The target was a DUF1244 domain-containing protein from Erythrobacteraceae.

Target sequence: MTTNAPDALDQLDDAVAAEAFRRLVRHLRHRHDAQNIELMGLAGFCRNCLADWIRDAGFEGDKLAARELIHGMPMDEWKSTRQAPATEEQLARMEASIAKNRVE

Starting nanobody, numbered sequentially rather than by an antibody scheme: EVQLLESGGGEVQPGGSLRLSCAASGFTFSDYGMSWYRQAPGKQREWVSEIDSEGVTLYAESVKGRFTISRDNAKNTLYLQMSSLRAEDTAVYYCAKQFAHPVADAPMHWGQGTLVTVKP

A model of the two together, with the target as the first chain:
């Protein structure tokens, strides 16, 4: 009848996916030289997006709590110690990249 | 042509209050996070406060409890209510447009600034 199979990613065991996600988050914390604005320009998402995604998936904390969980520190501390002001080029690249996120 | 125009700066005595405004145009204001930064003479620009498109606010530790950020989407205006002002709050204050939802925490555009002077 139908030959369509589910996406193999949907079959990945939850415990395996969770461990890989935690490794991704810790890696992004380690690579704090990669600014959120740069990640947005490259791939259309950043650490703030991951915080939104865990809330979408059921994380019970508020927006700030989710951001602090992903960044591994208070957001006040991140902004004062890790974040640089975006350059004009970074902003342009991010806006162009975001346009690619929308398929409609 | 994003345009951000700050106003409301001036001289004030310690313990006083000021309300800064930022008139925004050239984008759909309600879709974007907005923030305030400041730059004291001889120092680097520092983040002060932000408010996202849903009204969630965040403050630098140095201003918590003294400053209140707000927005009026019908008037395309961002506000910063400053109270209990101290000499160390003396700076040029800048309004900044942030990335839209799901917002990066970096500013996208800057205003020209408004000077706040707290007399010693």
């Amino acid at each position: 009848m139908t030959t369509n199979a589910p996406d193999a990613l949907d079959q990945l065991d939850d415990a395996v996916a969770a461990e890989a996600f935690r490794r991704l988050v810790r890696h992004l914390r380690h690579r704090h030289d990669a600014q959120n604005i740069e990640l947005m320009g490259l791939a259309g998402f950043c650490r703030n997006c991951l915080a939104d995604w865990i809330r979408d998936a059921g994380f019970e904390g508020d927006k700030l709590a989710a951001r602090e969980l992903i960044h591994g520190m208070p957001m006040d501390e991140w902004k004062s110690t890790r974040q640089a002001p975006a350059t004009e080029e970074q902003l342009a690249r991010m806006e162009a990249s975001i346009a690619k996120n929308r398929v409609e | 042509e994003v345009q951000l125009l700050e106003s409301g700066g001036g001289e004030v005595q310690p313990g006083g209050s000021l309300r800064l405004s930022c008139a925004a145009s050239g984008f759909t204001f309600s879709d974007y996070g907005m923030s305030w930064y400041r730059q004291a003479p001889g120092k680097q620009r520092e983040w002060v406060s932000e408010i996202d498109s849903e009204g969630v606010t965040l403050y630098a530790e140095s201003v918590k409890g003294r400053f209140t950020i707000s927005r009026d989407n019908a008037k395309n205006t961002l506000y910063l209510q400053m109270s209990s002002l101290r000499a160390e709050d003396t700076a040029v204050y800048y309004c900044a447009k942030q990335f839209a939802h799901p917002v990066a925490d970096a500013p996208m555009h800057w205003g020209q600034g408004t000077l706040v002077t707290v007399k010693p």

All structures and binding effects here were predicted from computer-generated interfaces, not measured.

## Trial 1: positions 50, 52 and 59

Were E to W at position 50, D to Y at position 52 and Y to N at position 59 adopted, the target was predicted to be held more weakly. Neither the starting nanobody nor this CDR2 variant could be placed reliably on the target, so contacts could not explain the result. The start remained the parent sequence, the best design so far and the basis for the next trial.

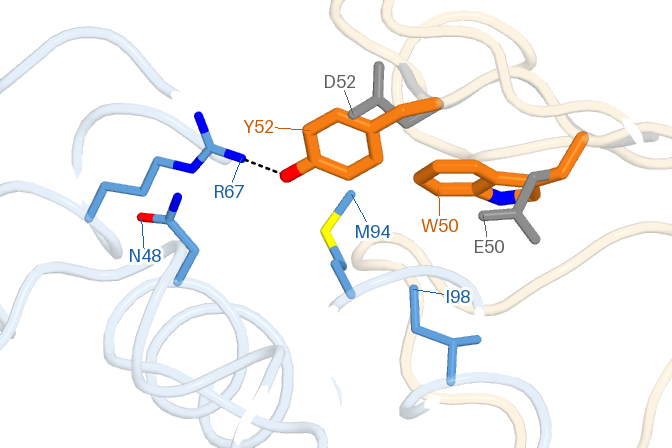
E to W at position 50 and D to Y at position 52 near target N48, R67, M94 and I98, with the old binder laid onto the new pose (old side chains gray, new ones orange, target residues blue). Throughout, dashed lines are the polar contacts of just the one model drawn; a bond that most other predictions lack is treated as absent in the text.

## Trial 2: positions 52, 103 and 105

As far as predicted binding went, D to Q at position 52, V to H at position 103 and D to S at position 105 were detrimental. The set removed negative charge from CDR2 and CDR3, but with the pose still uncertain, no particular interaction could be blamed. It was dropped.

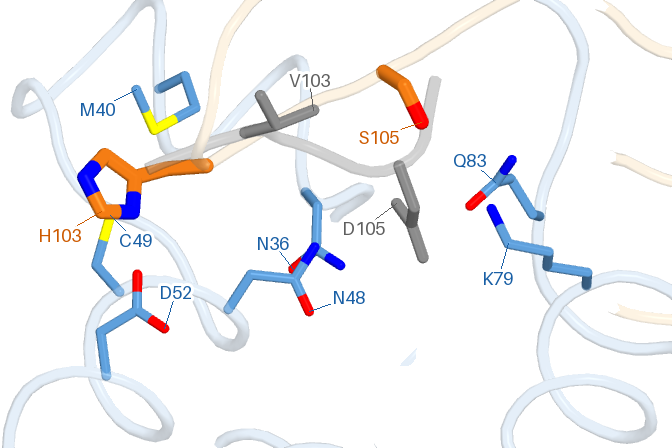
V to H at position 103 and D to S at position 105, with target M40, N48 and K79.

## Trial 3: position 105

If D to P at position 105 went ahead, the parent sequence was expected to remain the better binder. Neither had a dependable pose to interpret. In general, proline restricts a loop's shape and offers neither a charge nor a backbone NH, any of which might have mattered in CDR3.

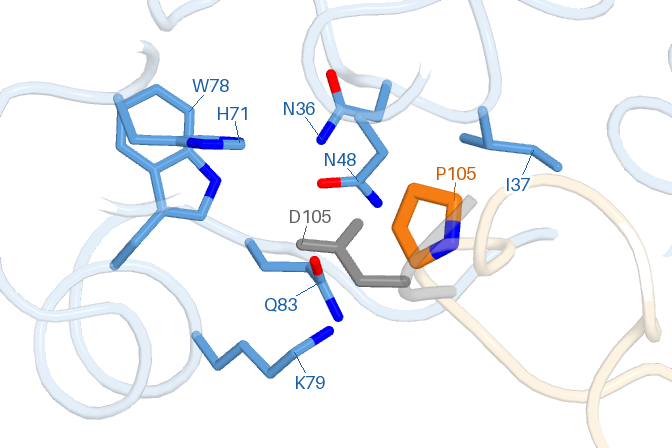
D to P at position 105, with target N48, K79 and Q83.

## Trial 4: position 108

The binder was changed by M to S at position 108. What followed for predicted binding was enhancement. The nanobody now settled into a well-defined pose, with S108 in CDR3 just grazing target L91. So light a contact hardly explained the gain, though the long methionine may have crowded the interface or disturbed the loop. This variant became the parent sequence.

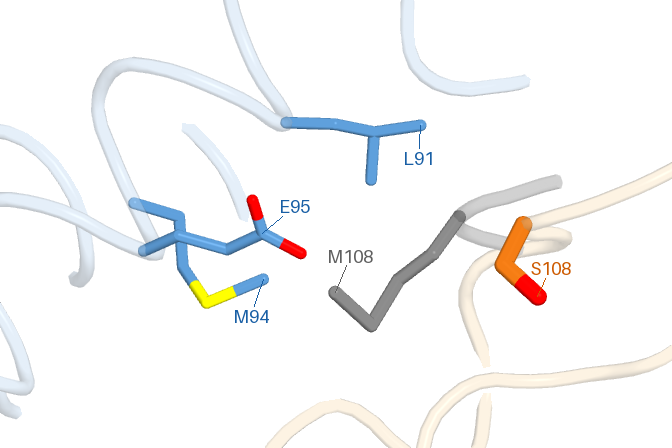
M to S at position 108, with target L91, M94 and E95.

## Trial 5: positions 56, 58 and 105

Adding V to Y at position 56, L to H at position 58 and D to S at position 105 was predicted to make binding far weaker. In the parent's CDR2, V56 brushed target L64, while L58 rested against target L64, M75 and D76. In CDR3, D105 formed a salt bridge with target K79 and backbone hydrogen bonds to K79 and Q83. The variant had no reliable pose and was discarded. Losing the greasy leucine or the acidic aspartate was a plausible cause, but their effects could not be separated.

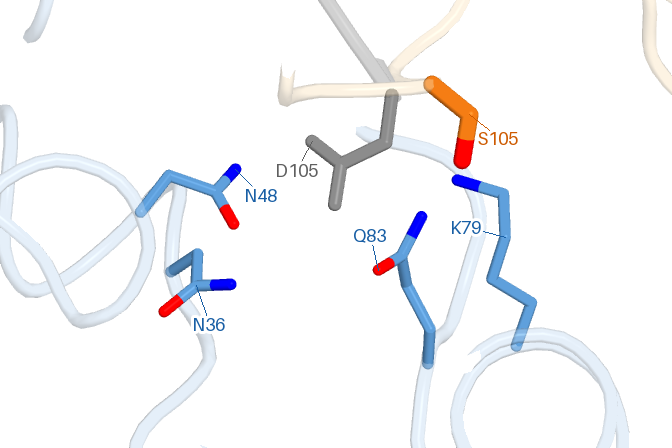
D to S at position 105 near target N48, K79 and Q83, with the variant laid onto the earlier design's pose.

## Trial 6: positions 98, 101 and 102

As for Q to W at position 98, H to E at position 101 and P to N at position 102, this CDR3 variant was predicted to bind more tightly. Binder H101 had hydrogen-bonded to target D52 and R67, whereas E101 formed a salt bridge with target K63. Q98 had skimmed target K79, and W98 found no lasting partner. Position 102 made only light contact before and after, and binder F99 traded target L91 for I98.

An acid probably suited the basic patch around target K63, although no replacement could be credited alone. All three entered the parent sequence.

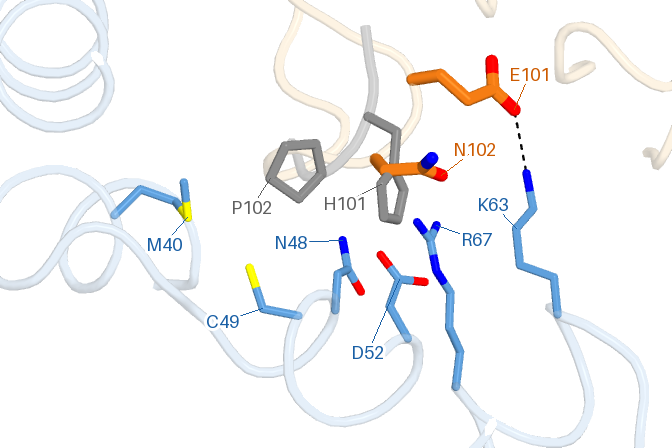
H to E at position 101 and P to N at position 102, with target D52, K63 and R67.

## Trial 7: position 59

Were Y to N at position 59 adopted, the target was expected to be held about equally tightly. Either side chain at this CDR2 position only grazed target D76, suggesting that the aromatic ring contributed little. A new hydrogen bond from binder N102 to target R67 brought no evident advantage, and the parent sequence was kept.

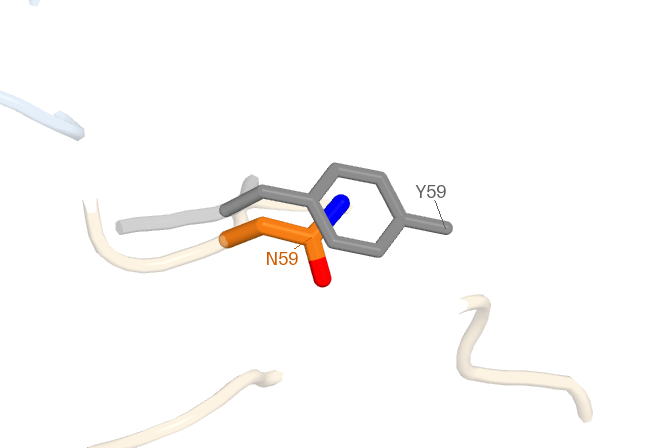
Y to N at position 59, with no target residue close enough to be drawn.

## Trial 8: positions 58, 99 and 101

As far as computed binding went, L to E at position 58, F to V at position 99 and E to K at position 101 were severely detrimental. The variant lost its defined pose and was set aside. Each replacement offered a possible reason. Position 58 brought a charge toward target L64, M75 and D76, position 99 lost the ring that had lain against target M94, E95 and I98, and position 101 now carried the same charge as its former partner, target K63.

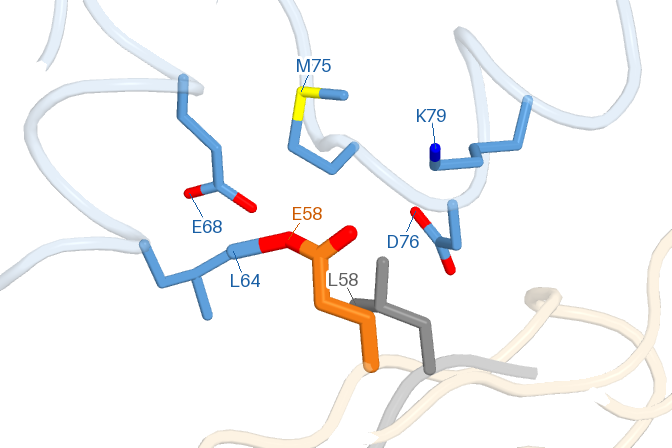
L to E at position 58, with target L64, M75 and D76.

## Trial 9: position 50

If E to G at position 50 went ahead, the parent sequence was predicted to be by far the better binder. E50 in CDR2 had formed a salt bridge with target K79, and without it no convincing pose emerged. This single replacement suggested that the charge pair was an anchor, though glycine's flexibility might also have unsettled the binder.

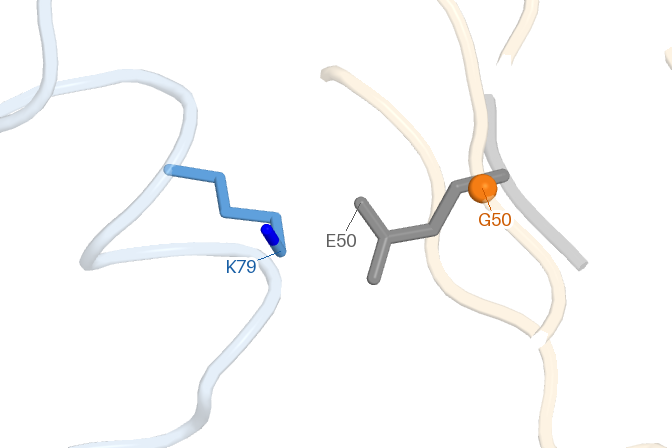
E to G at position 50, with target K79.

## Trial 10: position 58

The binder was changed by L to R at position 58. What followed for modelled binding was severe impairment. Leucine's fit against target L64, M75 and D76 gave way to an uncertain pose, even though arginine could in principle pair with D76. Together with the histidine and glutamate variants, this suggested a need for a nonpolar side chain here. L58 stayed.

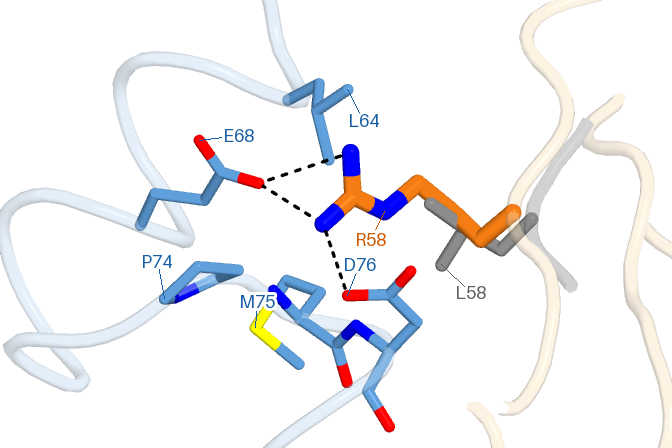
L to R at position 58, with target L64, M75 and D76.

## Trial 11: positions 99, 102 and 105

Adding F to V at position 99, N to P at position 102 and D to P at position 105 was expected to make binding much weaker. The set shrank the side chain facing target M94, E95 and I98, replaced the lightly engaged N102, and removed the acid that by now paired with target R67. The prolines may also have distorted CDR3. The variant could not be placed with confidence and was dropped.

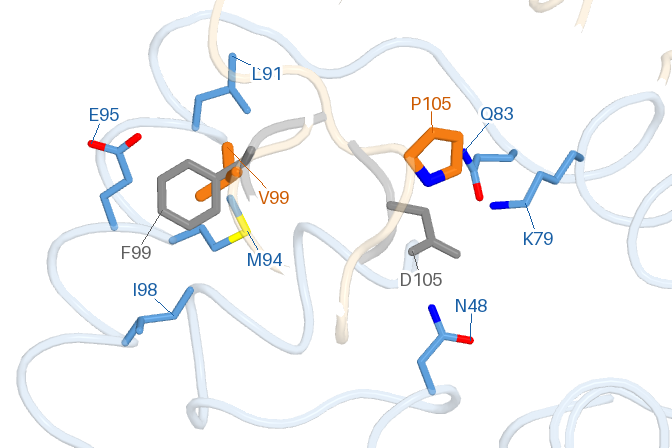
D to P at position 105 and F to V at position 99, with target K79, Q83, M94 and I98.

## Trial 12: positions 99, 102 and 108

Regarding F to P at position 99, N to Q at position 102 and S to T at position 108, the prediction was looser binding. Q102 gained a backbone hydrogen bond to target N48 and leaned on C49, while T108 brushed target L91 as serine had. However, P99 kept only M94 of phenylalanine's target partners, and binder V103 lost target I98. The lost packing may have outweighed the new contacts. The parent sequence stood.

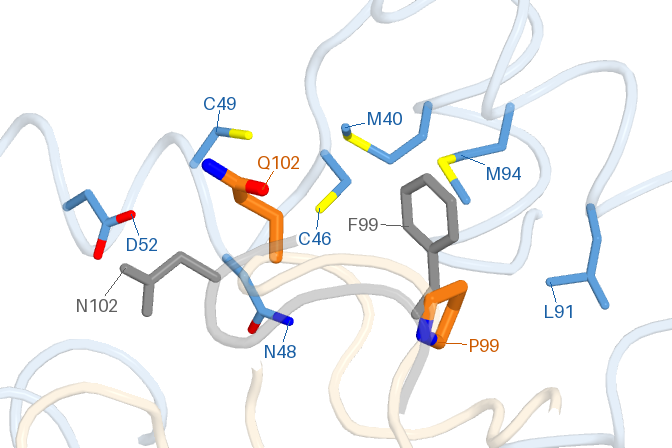
N to Q at position 102 and F to P at position 99, with target N48, C49 and M94.

## Trial 13: position 106

Were A to V at position 106 adopted, the target was predicted to be held more tightly. Alanine at this CDR3 position had scarcely reached target I37, A86 and L91, whereas valine nestled against I37 and A86. Binder A104 also gained a backbone hydrogen bond to target Q83, although F99 lost its hold on target I98. The larger, branched side chain probably filled nonpolar space that alanine had left open. V106 joined the parent sequence.

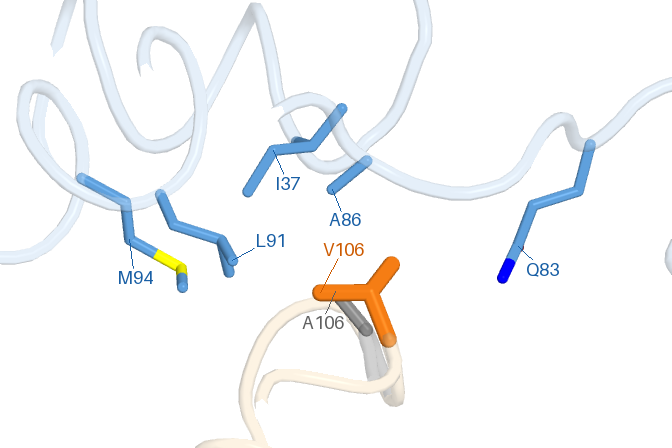
A to V at position 106, with target I37, A86 and L91.

## Trial 14: positions 102, 103 and 104

For predicted binding, N to P at position 102, V to S at position 103 and A to L at position 104 were detrimental. P102 only grazed target R67. S103 kept the backbone hydrogen bond to target N48 and added a hydrogen bond to target D52, but gave up valine's packing against M40 and M94. L104 took over those target methionines, abandoning alanine's contacts with N36, I37 and Q83.

The rearranged loop apparently fitted less well, despite gains between binder V56 and target L64 and between binder D105 and target K79. The set was not kept.

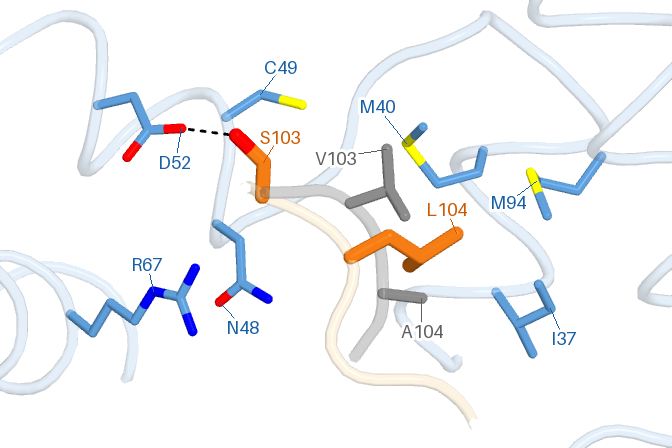
V to S at position 103 and A to L at position 104, with target M40, N48, D52 and M94.

## Trial 15: positions 59, 101 and 105

If Y to R at position 59, E to Y at position 101 and D to Q at position 105 went ahead, the parent sequence was expected to remain much the better binder. R59 stayed at the fringe of the interface. Y101 lost the salt bridge to target K63, and Q105 reduced the one with target R67 to a hydrogen bond. Binder K64 also lost its salt bridge to target D76, and positions 103 and 105 their hydrogen bonds to target N48. Binder E54 picked up target K63, but this seemingly could not make up for the disrupted polar network.

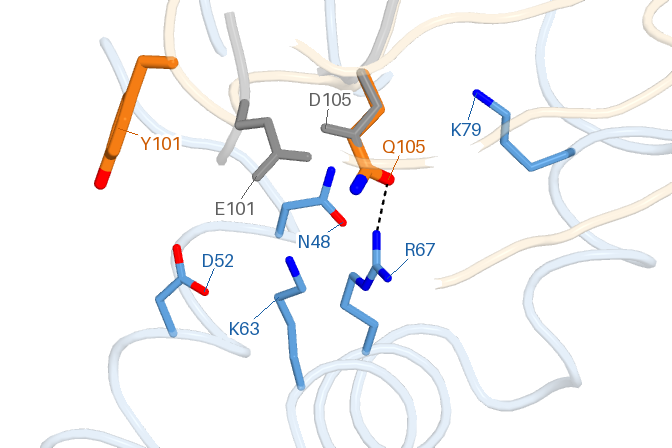
D to Q at position 105 and E to Y at position 101, with target K63, R67 and K79.

## Trial 16: position 106

The binder was changed by V to Y at position 106. What followed for predicted binding was essentially no net effect. Tyrosine spread across target N36, I37, Q83 and A86 and hydrogen-bonded to the I37 backbone. Among other shifts, binder A104 left target N36 and I37 for M94, which binder V103 released. The site thus had room for a large ring, but losses at neighboring residues appeared to cancel its gains. Valine was retained.

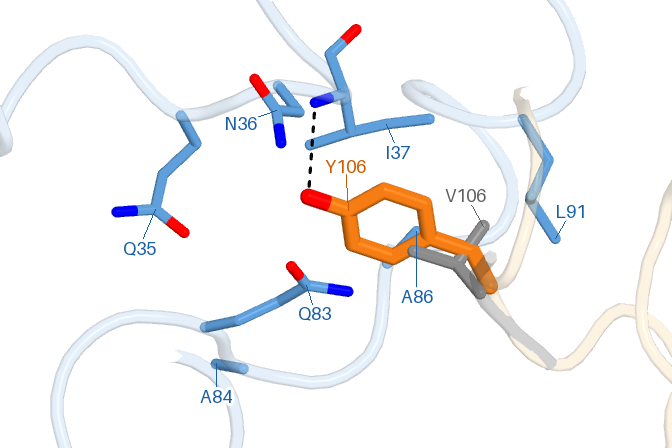
V to Y at position 106, with target N36, I37, Q83 and A86.

## Trial 17: position 104

Adding A to L at position 104 was predicted to make binding weaker. Leucine still lay against target N36 and I37, but the backbone hydrogen bond to Q83 disappeared. Binder V103 and D105 lost their hydrogen bonds to target N48, and V103 came away from target M94. New contacts, including those from D105 to target K79 and Q83, did not appear to compensate. As in trial 14, extra bulk here probably displaced the loop, and alanine stayed.

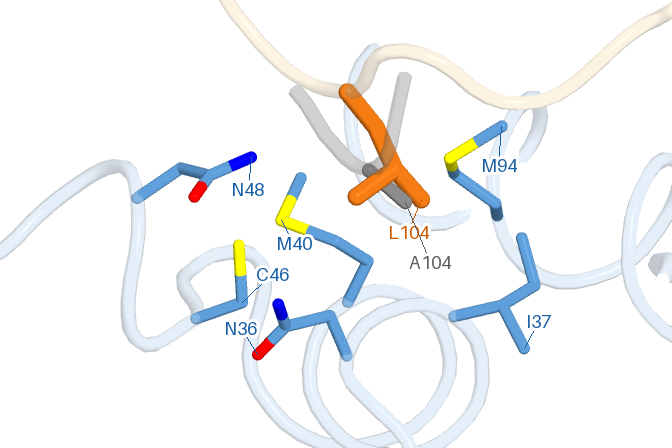
A to L at position 104, with target N36, I37 and N48.

## Trial 18: position 59

As for Y to A at position 59, the variant was expected to bind much like the parent sequence, which was kept. Alanine made the same glancing contact with target D76, and binder V56 settled against target L64. Like trial 7, this suggested that little depended on the tyrosine.

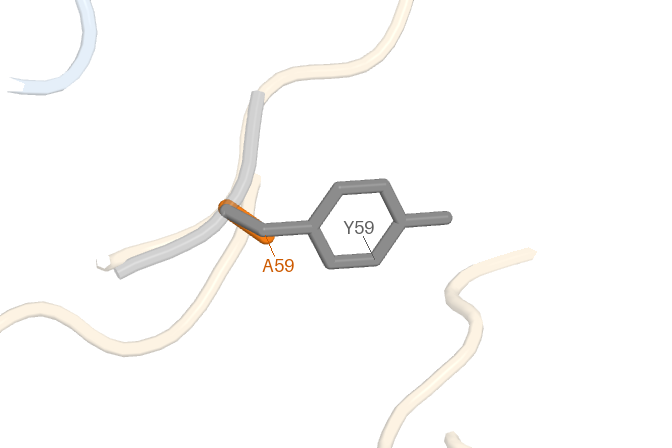
Y to A at position 59, with no target residue near enough to be shown.

## Trial 19: positions 52, 102 and 103

Were D to Q at position 52, N to Y at position 102 and V to E at position 103 adopted, the target was predicted to be held far more weakly. Binder D52 had formed a salt bridge with target K63, which glutamine merely brushed, and Y102 made only faint contacts. E103 lost valine's packing against target M40 and M94 and its backbone hydrogen bond to N48, while binder A104 let go of target N36, I37 and Q83. A charge was probably unwelcome beside the methionines, though the lost salt bridge could also have mattered. The variant was discarded.

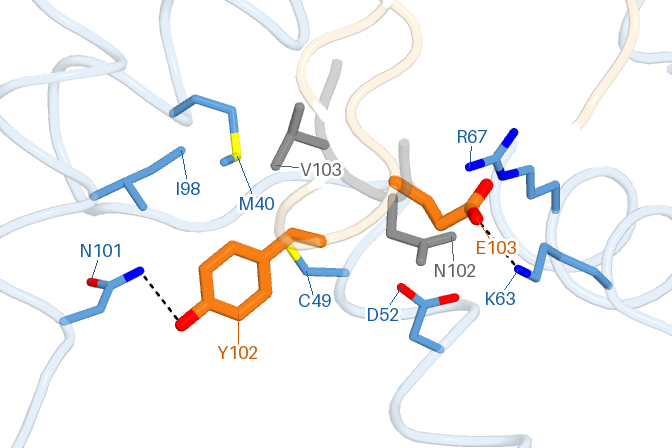
V to E at position 103 and N to Y at position 102, with target M40, C49, D52 and R67.

## What this target wants from a binder

The best design came from trial 13 and was predicted to bind far better than the start, with a confidently modelled interface. It carried Q to W at position 98, H to E at position 101, P to N at position 102, A to V at position 106 and M to S at position 108.

Final sequence: EVQLLESGGGEVQPGGSLRLSCAASGFTFSDYGMSWYRQAPGKQREWVSEIDSEGVTLYAESVKGRFTISRDNAKNTLYLQMSSLRAEDTAVYYCAKWFAENVADVPSHWGQGTLVTVKP

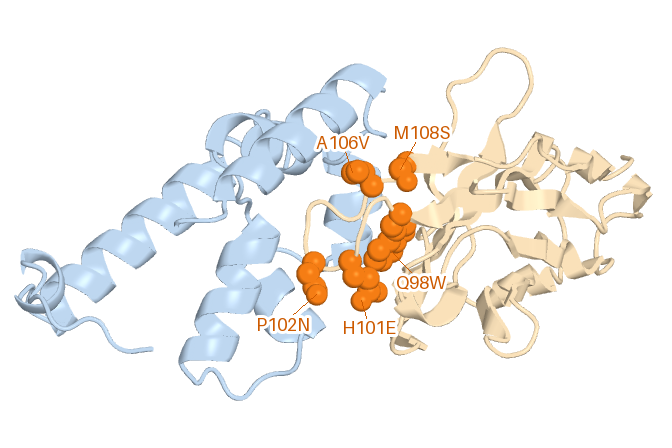
The whole final complex, with the target pale blue, the binder pale orange and the side chains that differ from the start as orange spheres.

The predictions favored acidic binder residues facing the target's basic ones: E50 with target K79, D52 and E101 with target K63, and D105 with target R67. They also favored nonpolar side chains alongside: L58 on target L64 and M75, F99 on target M94 and E95, and V103 on target M40 and M94. Support for positions 52, 99, 101 and 103 came only from combined replacements. In the framework, the untested W47 lay against target D76, K79 and S80, and binder K64 paired with target D76.

Size mattered in CDR3. The predictions preferred a small alanine at position 104, which preserved the loop's hydrogen bonds to target N48 and Q83, and serine over methionine at position 108. Position 106 did best with enough bulk to reach target I37 and A86, though tyrosine offered nothing beyond valine. In CDR2, position 59 tolerated smaller residues. The predictions argued against removing or reversing the paired acids, placing a charge at position 58 or 103, shrinking F99, enlarging A104, or putting proline at position 105.